A loop glycine, its backbone open to hydrogen bonding between an isoleucine and a leucine, was the most distinctive residue of a site otherwise rich in prolines and aliphatic side chains. The target was a bacterial CENP-V/GFA domain-containing protein, and the binder was an 84-residue helical minibinder.

Target sequence: MSHAGSCFCGAVQIEVSGSPEVMGYCHCRSCRSWSGGPVNAFSLWKPEAVRVTSGGEHLATFEKTPFSQRQYCSKCGGHLMANHPTIGLVDVFAATIPSLDFVPAVHLNYAETVLPMRDGLPKMRDFPAEVGGSGETMAE

Starting binder sequence: SKNLTPAERRKALRDARVAYVNNFFKFRYLKKLRIALKTAIAEGKGPQSAAESSAELVETERRIKITAPILDELKARIKELEAQ

The structures and all effects on binding came from a computational model's assessment of the interface, and none was measured. Every substitution lay in the binder's first helix, and each step was made on, and compared with, the running best.

## Step 1: Position 32

Arginine was introduced in place of Lys32, which hydrogen-bonded to the backbone of target Pro85 and lay against Thr86. The substitution was predicted to be tolerated, with essentially no change, and was not carried forward. Arginine preserved the hydrogen bond while shifting onto target Ile87 and Gly88, apparently an even exchange.

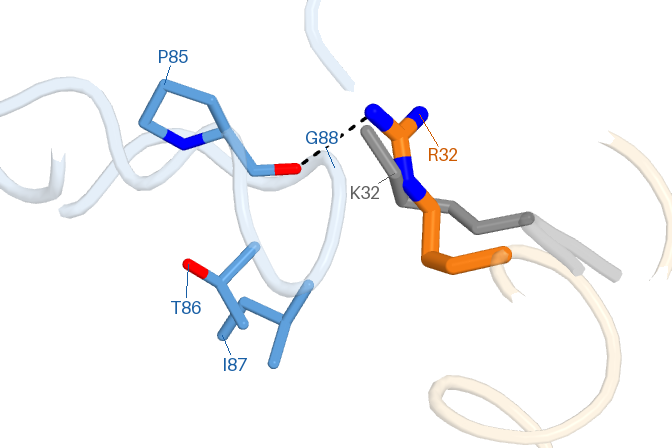
Arginine (orange) in place of binder Lys32 (gray), with target Pro85, Thr86, Ile87 and Gly88 (blue). In every panel, a dashed line is a polar contact in that particular model; the text counts only contacts that most of the models share.

## Step 2: Positions 22 and 25

Aspartate in place of Asn22, which grazed target Met124, Pro128 and Glu130, was combined with alanine in place of Phe25, which rested on target Ile87, Pro128 and Val131. Predicted affinity fell, and the pair was dropped. No reliable binding arrangement emerged. Lost hydrophobic coverage or repulsion between aspartate and Glu130 could have contributed.

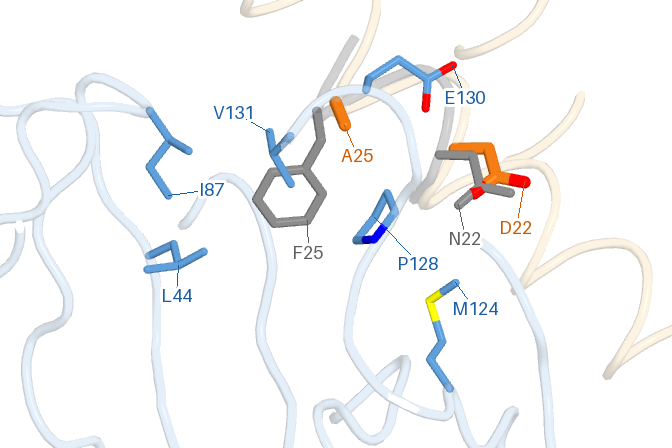
Alanine in place of Phe25 and aspartate in place of Asn22, with target Ile87, Pro128, Glu130 and Val131.

## Step 3: Position 22

Phenylalanine was tested in place of Asn22, at the fringe of target Met124, Pro128 and Glu130. The variant was predicted to bind more weakly, so asparagine stayed. Its placement on the target was uncertain, and the ring may have been too bulky for this margin.

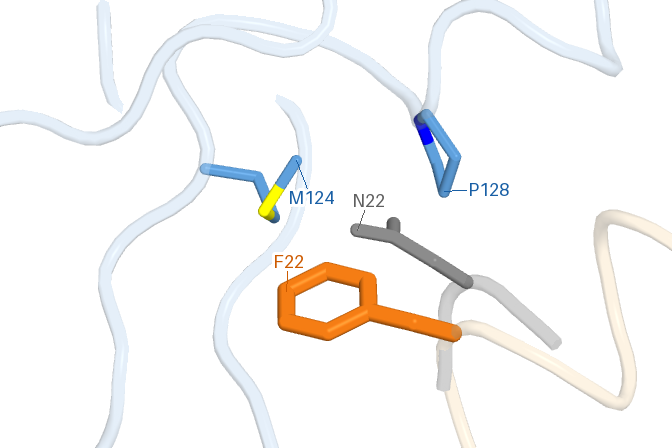
Phenylalanine in place of Asn22, with target Met124 and Pro128.

## Step 4: Position 20

Phenylalanine in place of Tyr20 removed a hydroxyl from a ring that only brushed target Glu21. Predicted affinity rose, and this variant became the running best. The new ring remained peripheral, skimming target Glu21 and Val22, so the contacts did not explain the gain.

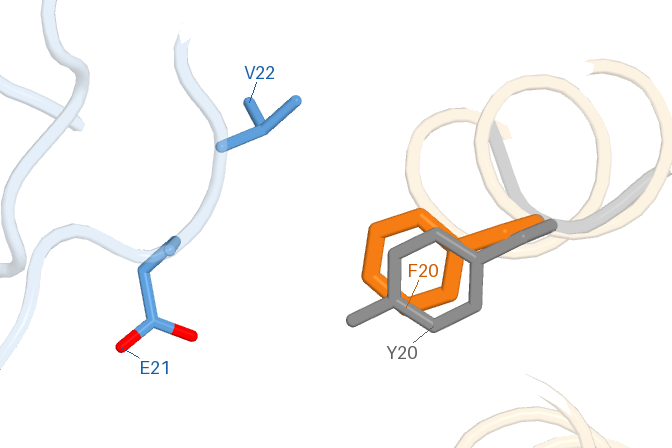
Phenylalanine in place of Tyr20, with target Glu21 and Val22.

## Step 5: Position 29

Asparagine was put in place of Tyr29, which made faint contact with target Glu130 and Val131. The predicted effect was negative, and tyrosine was retained. The complex could not be modelled with confidence; a short polar side chain may have left this target loop less sheltered.

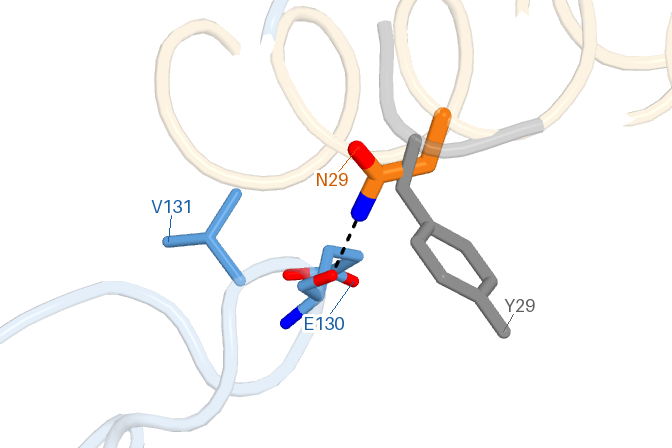
Asparagine in place of Tyr29, with target Glu130 and Val131.

## Step 6: Position 25

Tryptophan was introduced in place of Phe25, which in the running best lay against target Pro128 and Val131. This was predicted to be damaging and was discarded. No dependable contacts could be assigned, but the larger indole plausibly exceeded the space on this hydrophobic patch.

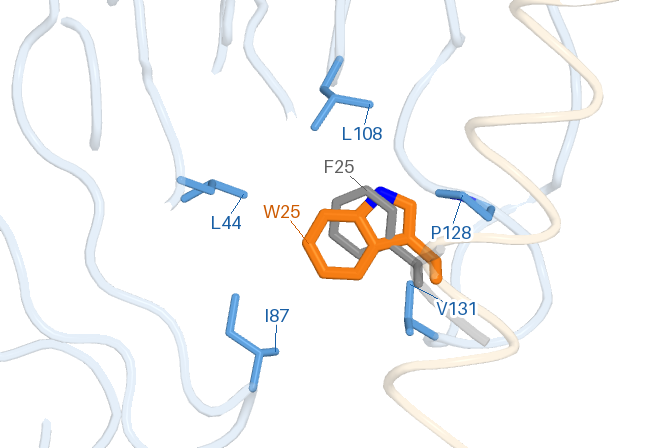
Tryptophan in place of Phe25, with target Ile87, Leu108, Pro128 and Val131.

## Step 7: Position 17

The binder received tyrosine in place of Arg17, which lay along target Leu121 and Pro122. Predicted affinity fell, and arginine was kept. The binding geometry was unresolved. A rigid ring may have followed the loop surface less well than arginine's long, flexible chain.

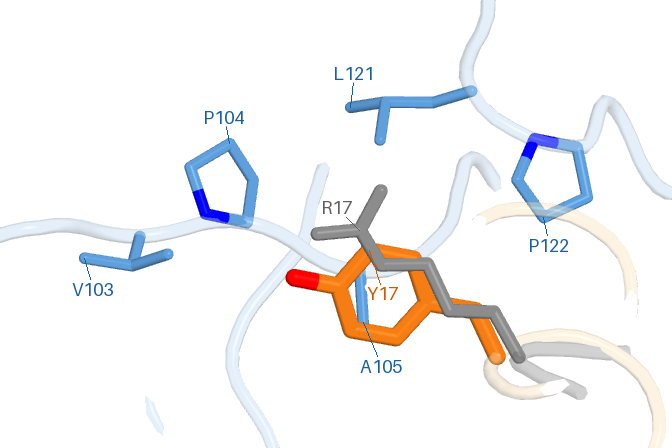
Tyrosine in place of Arg17, with target Ala105, Leu121 and Pro122.

## Step 8: Positions 14 and 22

Valine in place of Arg14 was paired with tryptophan in place of Asn22. The arginine had lightly touched target Gly120 and Pro122, and the asparagine Met124, Pro128 and Glu130. The variant was predicted to bind far more weakly and was set aside. It had no convincing bound position. Crowding by tryptophan would agree with step 3, although the two effects were not separated.

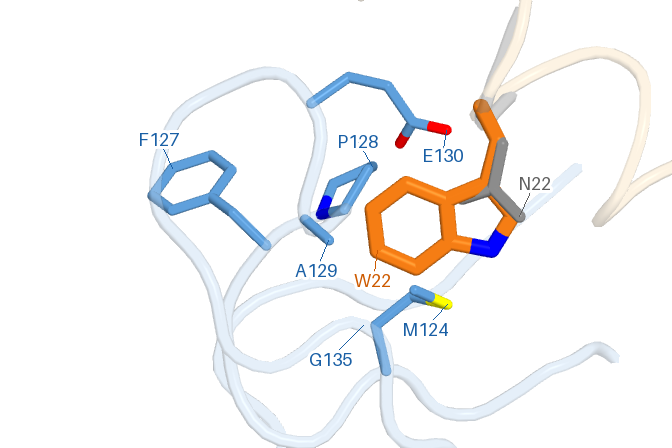
Tryptophan in place of Asn22, overlaid on the earlier design's pose, with target Met124, Pro128 and Glu130.

## Step 9: Positions 22 and 26

This step combined alanine in place of Asn22, still marginal to target Met124, Pro128 and Glu130, with proline in place of Lys26, which leaned on Glu130. The predicted effect was negative, and neither was retained. The interface was poorly defined. Proline could have distorted the helix while removing a charge complementary to Glu130, but alanine may also have contributed.

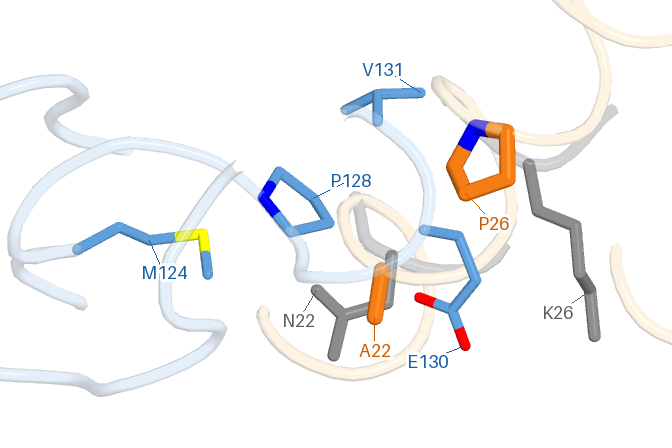
Proline in place of Lys26 and alanine in place of Asn22, with target Met124, Pro128 and Glu130.

## Step 10: Positions 14 and 25

Valine in place of Arg14, which skimmed target Gly120 and Pro122, accompanied isoleucine in place of Phe25, which covered target Pro128 and Val131. The pair was predicted to be advantageous, and both entered the running best.

Val14 settled against target Pro122, while Ile25 reached Ile87 as well as Pro128 and Val131. Elsewhere, binder Arg17 lost its contact with target Leu121, and binder Lys32 its hydrogen bond to target Pro85. A closer fit of compact, branched side chains probably outweighed these losses, though neither substitution could be credited alone.

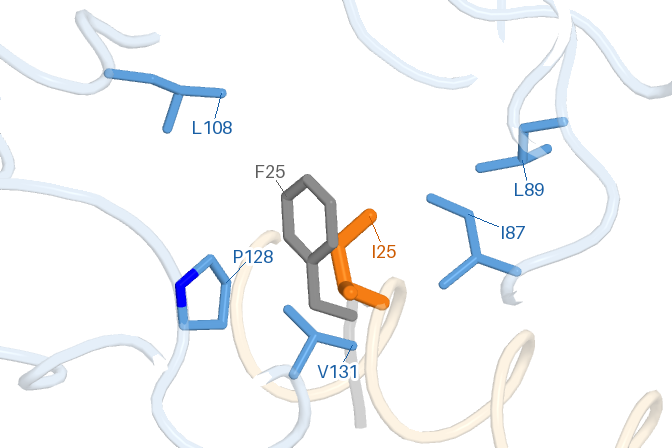
Isoleucine in place of Phe25, with target Ile87, Pro128 and Val131.

## Step 11: Positions 17 and 20

Asparagine was put in place of Arg17, now against target Ala105 and Pro122, and histidine in place of Phe20, which brushed target Glu21 and Val22. Predicted affinity fell, leaving the running best unchanged. Asn17 held Ala105 but lost Pro122, whereas His20 kept the same faint contacts. The shorter reach at position 17 was a plausible cause, although a cost from histidine could not be excluded.

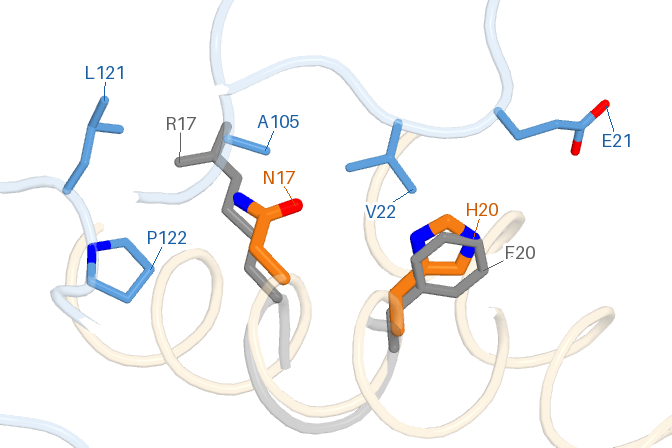
Asparagine in place of Arg17 and histidine in place of Phe20, with target Glu21, Val22, Ala105 and Pro122.

## Step 12: Position 29

Arginine was tested in place of Tyr29, which by now rested on target Glu130. The predicted effect was strongly negative, so tyrosine remained. No trustworthy complex was obtained, despite the opportunity for charge pairing. Together with step 5, this suggested that the aromatic ring suited the loop better than a polar or charged replacement.

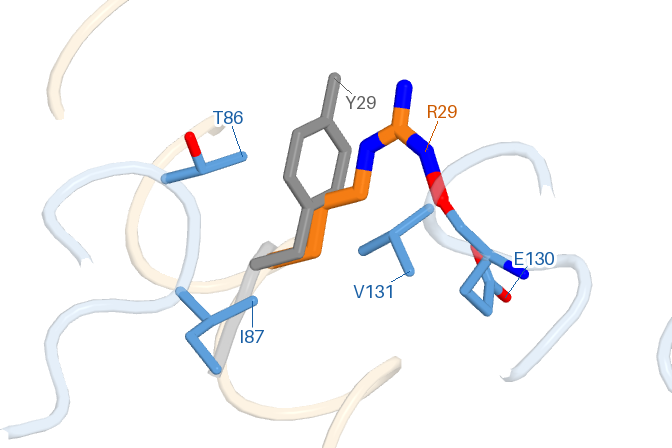
Arginine in place of Tyr29, with target Thr86, Glu130 and Val131.

## Step 13: Positions 22 and 28

Tryptophan in place of Asn22, which grazed target Met124 and Pro128, was joined by methionine in place of Arg28, which contacted target Ile87 and Leu89 and hydrogen-bonded to the Gly88 backbone. Predicted affinity fell sharply, and both were discarded. The binder could not be reliably positioned. Methionine's inability to donate that hydrogen bond and tryptophan's bulk were both possible causes.

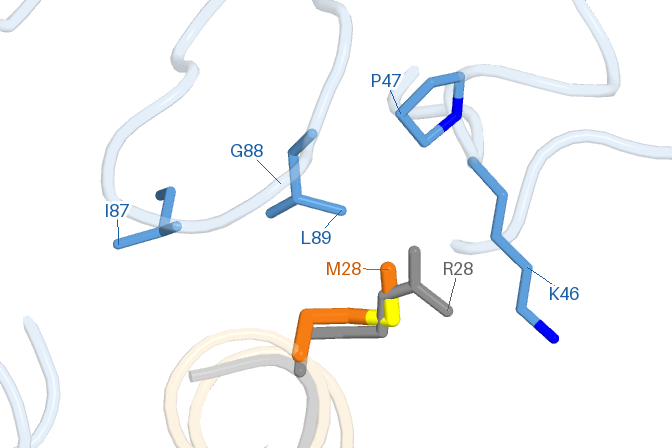
Methionine in place of Arg28, with target Ile87, Gly88 and Leu89.

## Step 14: Positions 17 and 28

Glycine was introduced in place of Arg17, which lay on target Ala105 and Pro122, along with glutamate in place of Arg28, the partner of target Ile87, Gly88 and Leu89. The combination was predicted to be severely damaging and was dropped. Its contacts were uncertain. Glycine removed a side chain and may have loosened the helix, while glutamate lacked a donor for the target backbone; either could have mattered.

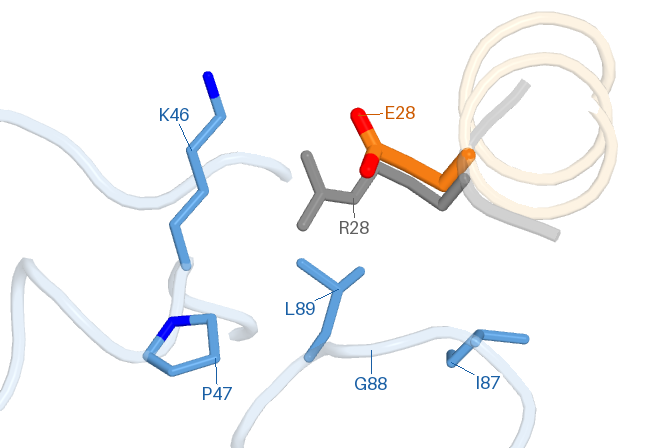
Glutamate in place of Arg28, with target Lys46, Ile87, Gly88 and Leu89.

## Step 15: Positions 21 and 25

Leucine was put in place of both Val21, which sat on target Val106, and Ile25, which spanned target Ile87, Pro128 and Val131. This variant was predicted to bind much more weakly and was not kept. No well-defined complex resulted. Since both positions stayed hydrophobic, side-chain length or branching probably mattered at one or both.

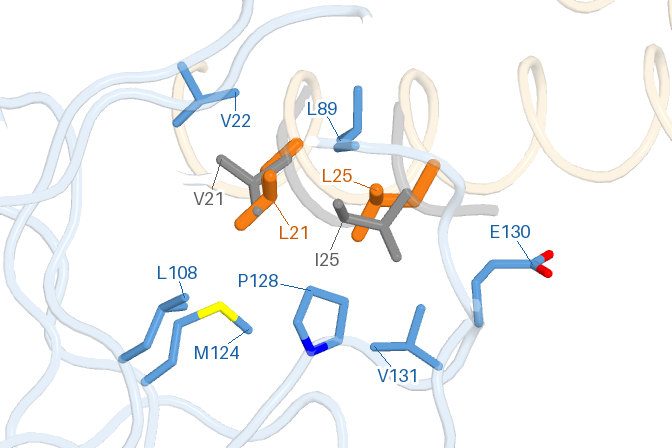
Leucine in place of Ile25 and of Val21, with target Leu89, Leu108, Pro128 and Val131.

## Step 16: Position 32

Glutamine was tested in place of Lys32, which now lay along target Thr86, Ile87 and Gly88 without its earlier hydrogen bond. The variant was predicted to bind more tightly and became the running best. Gln32 kept those contacts and restored the bond to the target Pro85 backbone. That bond may explain the contrast with step 1, where arginine merely preserved an existing one.

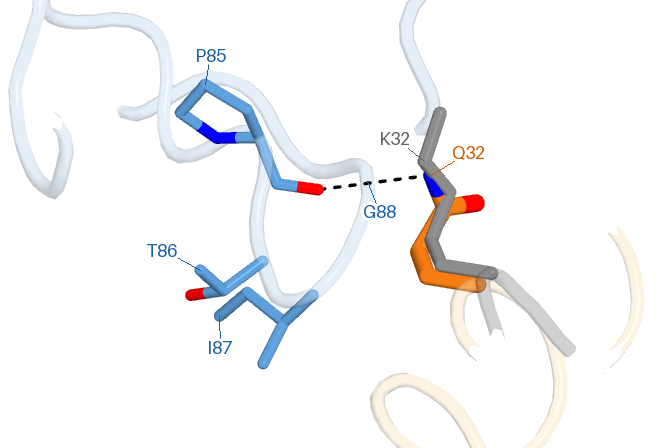
Glutamine in place of Lys32, with target Pro85, Thr86, Ile87 and Gly88.

## Step 17: Position 24

The binder received leucine in place of Phe24, which covered the target strand residues Glu21, Val22 and Leu89. The predicted effect was positive, and leucine was carried forward. It retained Glu21 and Val22 but gave up Leu89. The contacts alone did not account for the gain, though a smaller side chain may have let the helix seat more easily.

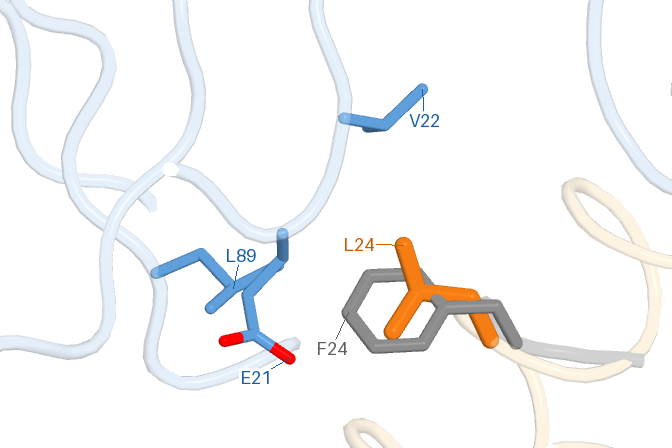
Leucine in place of Phe24, with target Glu21, Val22 and Leu89.

## Step 18: Position 22

Phenylalanine in place of Asn22, which lightly touched target Met124 and Pro128, was examined in the updated running best. Predicted affinity fell steeply, and asparagine was retained. The ring did rest against Pro128, so the loss was not evident from its contacts. As in step 3, its bulk may have disturbed the surrounding fit.

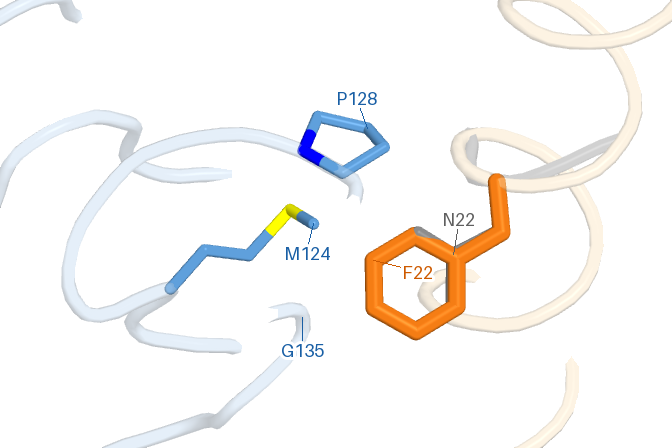
Phenylalanine in place of Asn22, with target Met124, Pro128 and Gly135.

## Overall best design and site preferences

The best design was that of step 17, predicted to bind far more tightly than the start, with a confidently modelled interface. It carried valine in place of Arg14, phenylalanine in place of Tyr20, leucine in place of Phe24, isoleucine in place of Phe25 and glutamine in place of Lys32.

Final binder sequence: SKNLTPAERRKALVDARVAFVNNLIKFRYLKQLRIALKTAIAEGKGPQSAAESSAELVETERRIKITAPILDELKARIKELEAQ

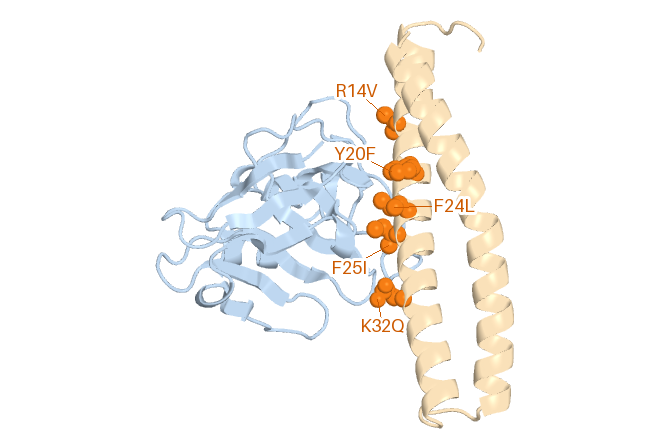
The final complex, with the target pale blue, the binder pale orange and side chains differing from the start as orange spheres.

The predictions favored a helix presenting compact aliphatic side chains: Val14 and Val18 against target Pro122, Val21 against target Val106, Leu24 against target Glu21 and Val22, and Ile25 across target Ile87, Pro128 and Val131. Alongside these, they favored hydrogen-bond donors for the target backbone, with Arg28 engaging Ile87 and Gly88, and Gln32 engaging Pro85. The long binder Arg17 reached target Ala105 and Pro122. Target Glu130 was met by the binder's aromatic Tyr29, by Lys26 and by a salt bridge from Arg63 in the second helix.

At the margins, the predictions favored phenylalanine at binder position 20 and keeping asparagine at 22. They argued against large rings at 22, tryptophan at 25, tyrosine at 17, and asparagine or arginine at 29. Less certainly, because the evidence came from paired substitutions, they also disfavored shortening Arg17, replacing Arg28, introducing proline into the helix, and exchanging the β-branched residues at 21 and 25 for leucine.